The target is an acyl carrier protein from Eisenbergiella, or possibly one domain of it: METVQEKVIHLIQKIGVEEEVKPEASLMDDLGLESLQIYTMLSDLEILFSIRIPEKVLMRVDTVQDMVNEIQKILGVS

The starting binder is a nanobody: EVQLVESGGGLVQPGGSLRLSCTASGMISSKNVMGWYRQAPGNQRELAATITSDGSLNYADSVKGRFTISRDKNTVYLQMNSLKPEDTAVYYCHLLLVDANNYVSDYWGQGTQVTVSS

Modelled complex:
């Protein structure tokens, strides 16, 4: 059983990022994800949590933790 | 001992309608996602429609405009209109729970067959 945060981190790690994915890491600057990978990640997260994540959310997301926080908002958790 | 009780499947002609329902019982956290995934023979299970406890919706593109998901507490309904042979699948009720410590668990129903054939 994993937390929301753990599930997000593990999903991002599976994209092929070689370094350890940490909550404070920037998706583009630290992890090197490109635009296509980020949209694929978003689609995979929608499936993982069975939710819709509006694309405008990405305007508020720089780090892994930012993505976790947005998913938690949609799920209604703190 | 979360339990999911599904109903509403069957055989229908193309263009017809069916209504699925699913009731979750047991210790259901207030934050959850319910809905249906479907699996045709030889295919992977795919999301069809889901709804969060706060009312947010997610539909697969292939069913948008034809399927409508709705919710009354721990019971969800899937109204399936304008059914096509491509909608033939086993439809599994799915419940994703998020507890007070943000742990995620999920449960699956036994599945109900929907067959669209002339």
């Amino acid at each position: 059983m994993e937390t929301v945060q753990e599930k997000v981190i593990h999903l991002i790690q599976k994209i092929g990022v070689e370094e350890e994915v940490k909550p404070e890491a920037s998706l583009m600057d630290d992890l090197g994800l490109e635009s296509l990978q980020i949209y694929t990640m978003l689609s995979d997260l929608e499936i993982l949590f069975s939710i819709r994540i509006p694309e405008k959310v990405l305007m508020r997301v720089d780090t892994v933790q930012d993505m976790v926080n947005e998913i938690q908002k949609i799920l209604g958790v703190s | 001992e979360v339990q999911l009780v599904e109903s509403g499947g069957g055989l229908v002609q193309p263009g017809g309608s069916l209504r699925l329902s699913c009731t979750a019982s047991g210790m259901i956290s207030s934050k959850n996602v319910m809905g249906w995934y479907r699996q045709a023979p030889g295919n992977q299970r795919e999301l069809a429609a889901t709804i969060t406890s706060d009312g947010s919706l997610n539909y697969a593109d292939s069913v948008k405009g034809r399927f409508t998901i709705s919710r009354d507490k721990n019971t969800v309904y899937l109204q399936m209109n304008s059914l096509k042979p491509e909608d033939t699948a086993v439809y599994y009720c799915h419940l994703l729970l998020v507890d007070a410590n943000n742990y995620v668990s999920d449960y699956w129903g036994q599945g109900t067959q929907v067959t669209v054939s002339s």

The site joins three stretches of the target: the N-terminus through Lys7, Ile47 to Arg52, and Gln72 to Val77. Initially, the binder's CDR3 lies along the first, its framework and CDR2 meet the second, and CDR1 and CDR3 touch the third. Numbering is sequential along each chain, not an antibody scheme.

Every structure and effect on binding here is computed, not measured. Each mutant is compared with the parent, the best design so far.

## Mutant 1

Weaker or stronger: the binder with Tyr103→Asp?

Prediction: Much weaker. In CDR3, Tyr103 rests against target Met1, Glu2 and Thr3. With aspartate, no reliable complex emerges. A short acid probably covers this surface poorly and may repel Glu2.

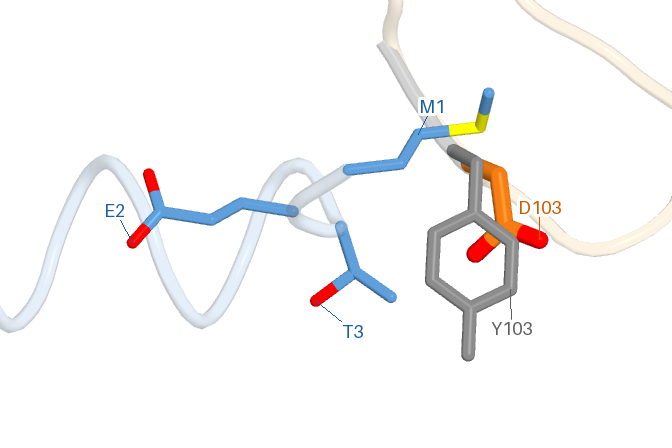
Tyr103→Asp beside target Met1, Glu2 and Thr3, with the old side chain gray, the new orange and the target blue. In every panel, a dashed line is a polar contact in that particular model; the text follows the consensus of the predictions, so the two can differ.

## Mutant 2

Would Lys31→Tyr be preferred over the parent?

Prediction: No, the parent binds far better. Lys31, in CDR1, lies against target Gly76 and Val77. The mutant has no dependable placement, perhaps because a rigid ring cannot follow the flexible lysine's path.

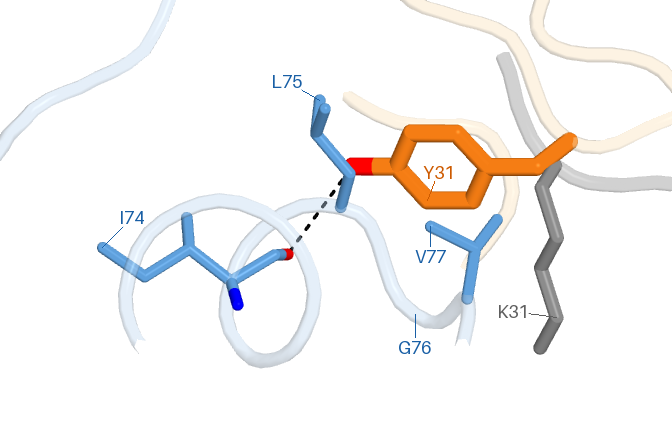
Lys31→Tyr near target Ile74 to Val77.

## Mutant 3

True or false: Asn102→Leu changes binding very little.

Prediction: False; binding improves. This CDR3 position keeps its backbone hydrogen bond to target Val4 and now touches target Val77, while binder Val98 gains target Leu75. Added nonpolar contact plausibly explains the gain. This mutant becomes the parent.

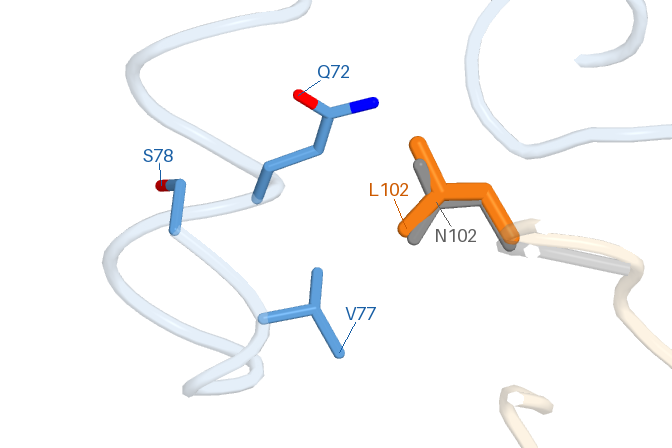
Asn102→Leu near target Gln72, Val77 and Ser78.

## Mutant 4

Weaker or stronger: Val33→Ala + Leu96→Arg + Val104→Pro?

Prediction: Much weaker, with no reliable complex. In the parent, Val33 (CDR1) touches target Ser50, Leu96 (CDR3) touches target Phe49, and Val104 (CDR3) meets target Val4 and Lys7 while hydrogen-bonding backbone to backbone with Glu2. Alanine shrinks a contact, arginine brings charge beside a ring, and proline lacks a backbone NH. Any could be responsible.

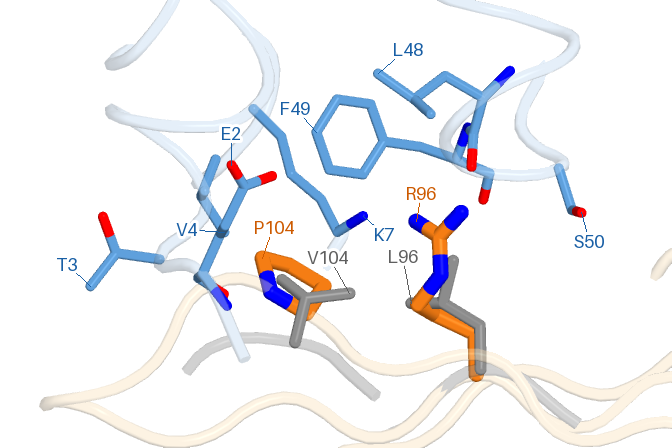
Val104→Pro and Leu96→Arg, laid onto the parent's pose near target Glu2, Val4, Lys7 and Phe49.

## Mutant 5

Would Tyr103→Phe be preferred over the parent?

Prediction: No; neither binds better. Phenylalanine covers the same target residues, Met1, Glu2 and Thr3, suggesting that the ring matters and the hydroxyl is dispensable. Tyrosine stays.

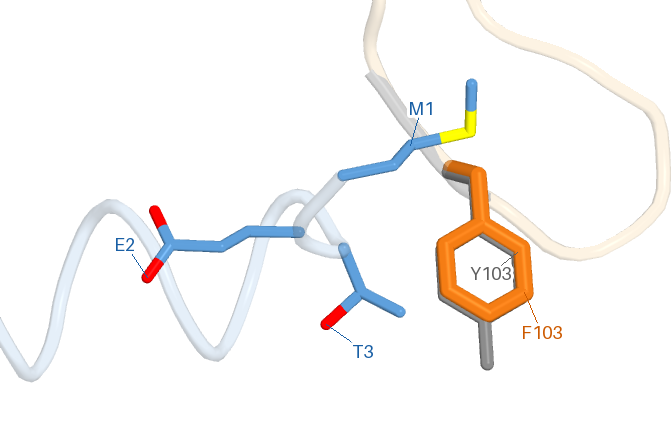
Tyr103→Phe beside target Met1, Glu2 and Thr3.

## Mutant 6

True or false: Asp54→Ser changes binding very little.

Prediction: True. In CDR2, aspartate only grazes target Leu75 and Gly76, and serine only grazes target Ile74. Neither seems close enough to matter here, and the parent stands.

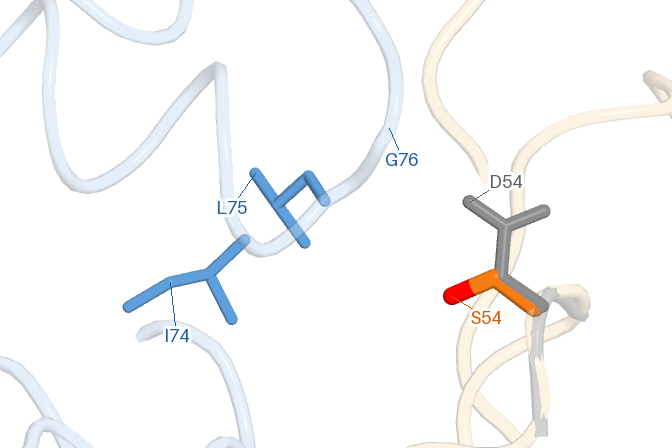
Asp54→Ser near target Ile74, Leu75 and Gly76.

## Mutant 7

Weaker or stronger: the binder with Asn32→Ser?

Prediction: Stronger. Neither residue at this CDR1 position touches the target consistently. Binder Tyr37 even loses its hydrogen bond to the target's Ile47 backbone, and binder Val98 leaves target Leu75, so the contacts do not explain the gain. Ser32 joins Leu102 in the parent.

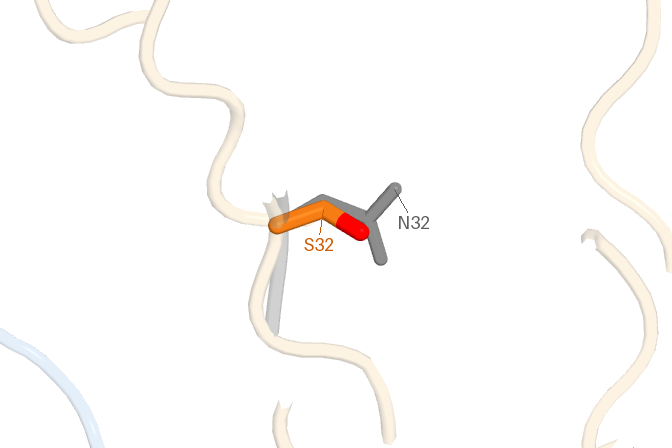
Asn32→Ser, with no target residue close enough to draw.

## Mutant 8

Would the reversal Leu102→Asn be preferred over the parent?

Prediction: No, the parent binds far better. The backbone bond to target Val4 survives, but position 102 loses target Val77, and binder Val98 shifts from Val77 to Val4. Uncovering Val77 may be the cost.

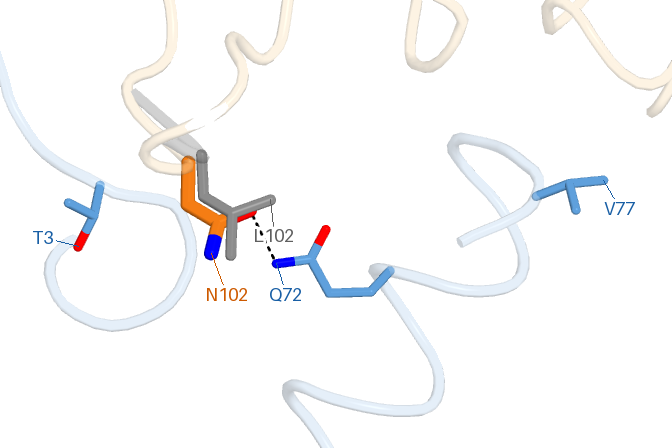
Leu102→Asn near target Thr3, Gln72 and Val77.

## Mutant 9

True or false: Leu102→Phe changes binding very little.

Prediction: False; binding deteriorates. Phenylalanine keeps leucine's contacts with target Val4 and Val77 and also reaches Gln72. Extra contact is no guarantee: the broad ring may simply fit less well.

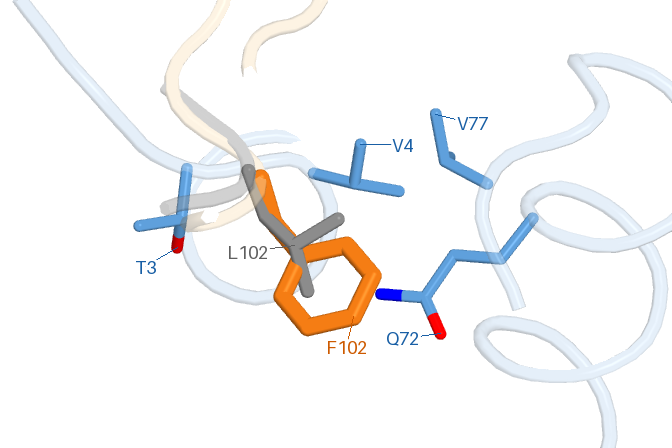
Leu102→Phe among target Thr3, Val4, Gln72 and Val77.

## Mutant 10

Weaker or stronger: the binder with Val33→Leu?

Prediction: Much weaker. Valine sits against target Ser50, whereas the leucine mutant finds no convincing position on the target. Both residues are nonpolar, so the longer side chain probably lacks room.

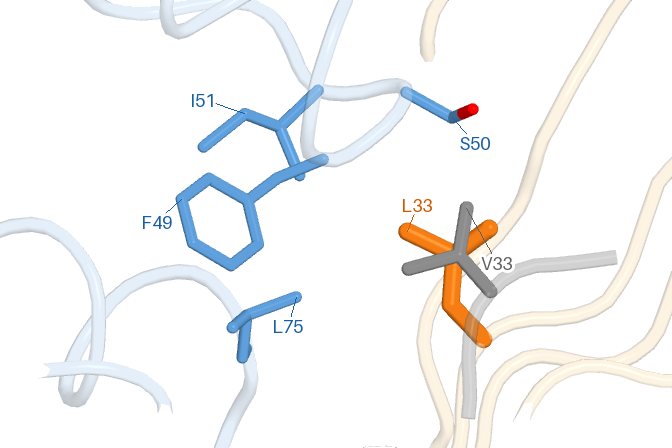
Val33→Leu near target Phe49, Ser50, Ile51 and Leu75.

## Mutant 11

Would Val98→Thr be preferred over the parent?

Prediction: No, the parent binds far better. Val98, in CDR3, leans on target Val77, and threonine yields no reliable complex. The shapes are similar, which suggests that a hydroxyl is unwelcome in this nonpolar spot.

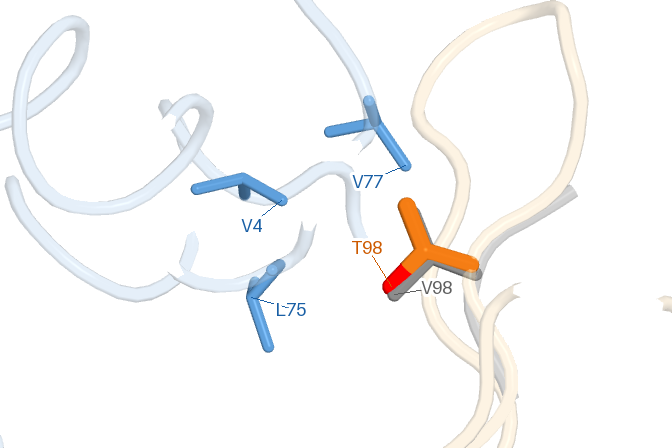
Val98→Thr near target Val4, Leu75 and Val77.

## Mutant 12

True or false: Leu102→Gly changes binding very little.

Prediction: False; binding deteriorates sharply. Glycine keeps the backbone bond to target Val4 but cannot reach Val77, and may loosen the loop. A new hydrogen bond from binder Lys31 to the target's Gly76 backbone does not compensate.

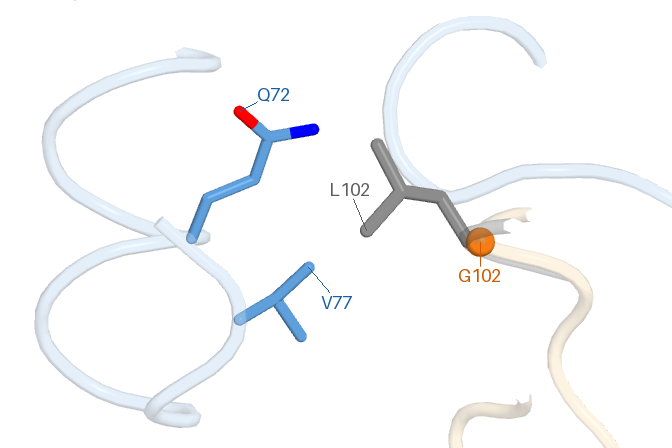
Leu102→Gly near target Gln72 and Val77.

## Mutant 13

Weaker or stronger: the binder with Tyr103→Glu?

Prediction: Weaker. Glutamate holds on to target Met1 but loses Glu2 and Thr3. Like aspartate, it seems a poor substitute for a ring beside acidic Glu2, though its extra length may soften the loss.

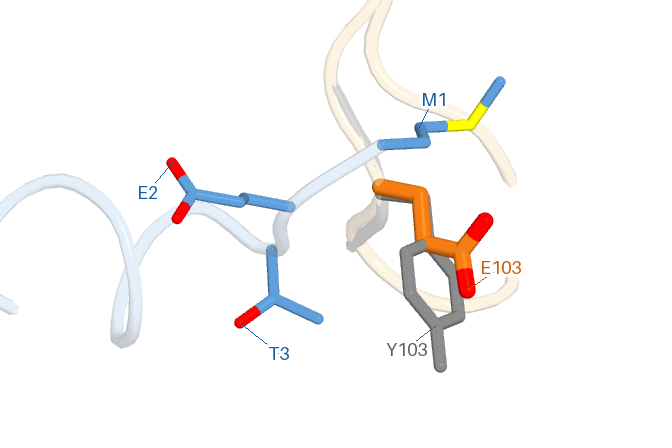
Tyr103→Glu beside target Met1, Glu2 and Thr3.

## Mutant 14

Would Lys31→Arg + Asp54→Ser + Leu102→Asp be preferred over the parent?

Prediction: Yes, it binds better. Arg31 still touches target Gly76 and Val77 and adds a hydrogen bond to Gln72. Ser54 now bonds to the target's Ile74 backbone. Asp102 gives up target Val77 but nestles against Thr3 and Val4, keeps the backbone pairing, and adds hydrogen bonds to Gln72 and the Val4 backbone.

Elsewhere, binder Thr52 touches target Ile74 and bonds to its backbone, binder Val33 gains target Ile51, and binder Val98 leaves target Val77. A polar network appears to outweigh lost nonpolar contact, but this mutant cannot apportion the credit. All three swaps enter the parent.

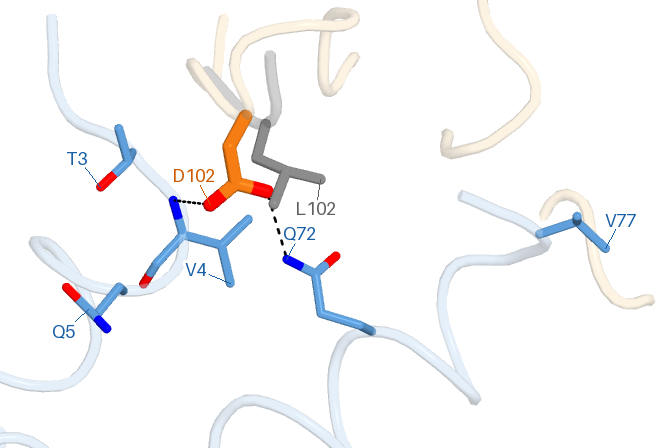
Leu102→Asp among target Thr3, Val4, Gln5, Gln72 and Val77.

## Mutant 15

True or false: Thr52→Asn changes binding very little.

Prediction: False; binding deteriorates sharply. In CDR2, Thr52 bonds to the target's Ile74 backbone and lies against Ile74 and Leu75; asparagine merely brushes Ile74. Binder Ser53 and Ser54 lose their hydrogen bonds too, binder Val33 leaves target Ile51, and binder Lys64 nears the like-charged target Arg52. Threonine's hydroxyl and methyl probably seat the whole loop.

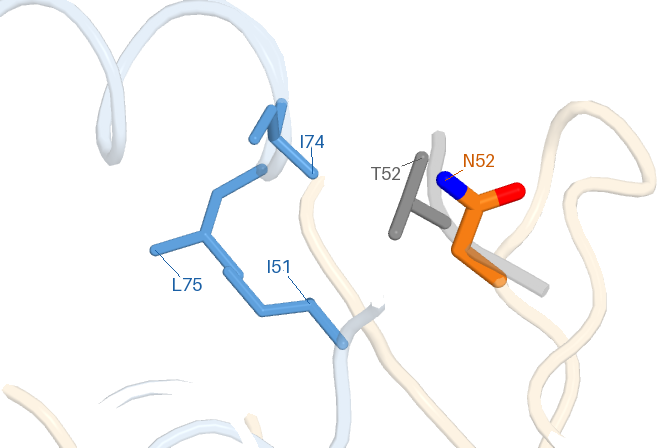
Thr52→Asn near target Ile51, Ile74 and Leu75.

## Mutant 16

Weaker or stronger: the binder with Arg31→Lys?

Prediction: Neither. Lysine still bonds to target Gln72 and touches Gly76. It loses Val77, and binder Asp102 stops packing against target Thr3 and Val4, at no evident cost. Arginine stays, though it appears unnecessary for the triple swap's gain.

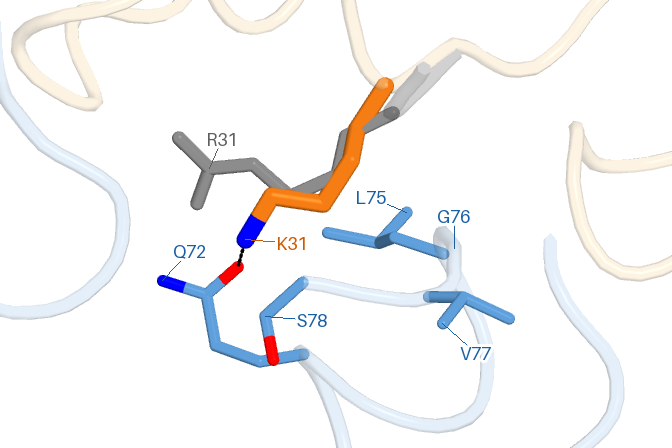
Arg31→Lys near target Gln72, Gly76 and Val77.

## Mutant 17

Would Asp102→Gly be preferred over the parent?

Prediction: No, the parent binds better. Only the backbone pairing with target Val4 remains. Aspartate's other hydrogen bonds and packing vanish, and binder Val33 loses target Ile51. The Asp102 side chain therefore seems to contribute.

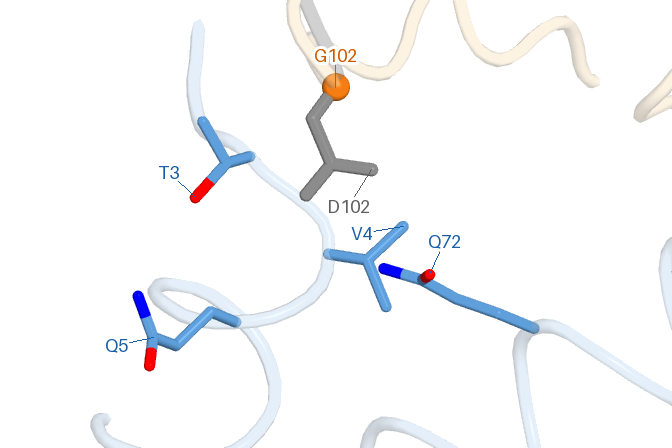
Asp102→Gly near target Thr3, Val4, Gln5 and Gln72.

## Mutant 18

True or false: Val98→Met changes binding very little.

Prediction: False; binding deteriorates sharply. Val98 now rests on target Val4, and methionine gives no trustworthy complex. Taken with threonine, this suggests that the spot needs both compact shape and nonpolar character.

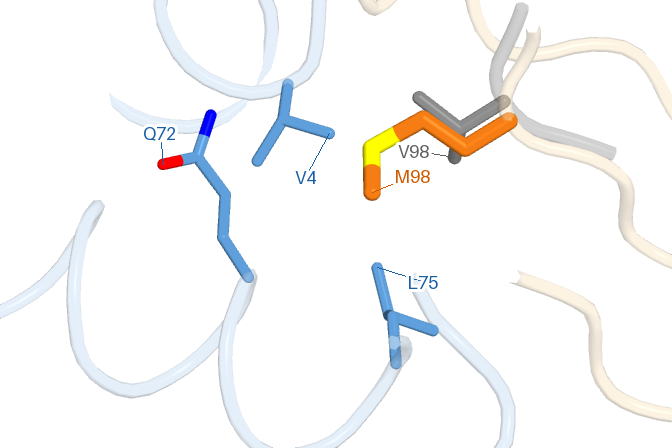
Val98→Met near target Val4, Gln72 and Leu75.

## What the target wants

The best design is mutant 14, predicted to bind far better than the start. It carries Lys31→Arg + Asn32→Ser + Asp54→Ser + Asn102→Asp: EVQLVESGGGLVQPGGSLRLSCTASGMISSRSVMGWYRQAPGNQRELAATITSSGSLNYADSVKGRFTISRDKNTVYLQMNSLKPEDTAVYYCHLLLVDANDYVSDYWGQGTQVTVSS

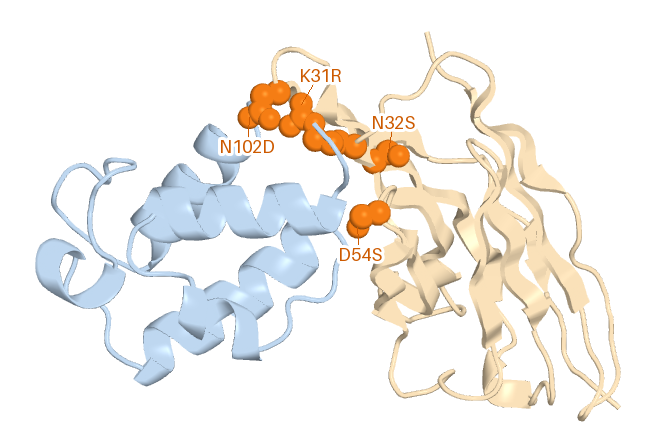
The final complex, with the target pale blue, the binder pale orange and side chains that differ from the start as orange spheres.

Along the target's N-terminus, the predictions favor backbone pairing by binder residues 102 and 104, with an aromatic ring at 103. Position 102 does best with a side chain that fits its surroundings: leucine against target Val77, or aspartate bonding to target Val4 and Gln72 in the design with Ser54.

Around target Gln72 to Val77, they favor flexible, basic arginine or lysine at binder position 31, and threonine at 52, flanked by hydrogen bonds from Ser53 and Ser54. Compact valines suit 33 and 98, and serine is preferred at 32 for reasons unknown. Binder Tyr37, Leu47, Thr50, Asn58 and Leu96 hold target Phe49 to Arg52, although none is tested alone.

The predictions argue against acids at 103, tyrosine at 31, leucine at 33, asparagine at 52, threonine or methionine at 98, and glycine, asparagine or phenylalanine at 102.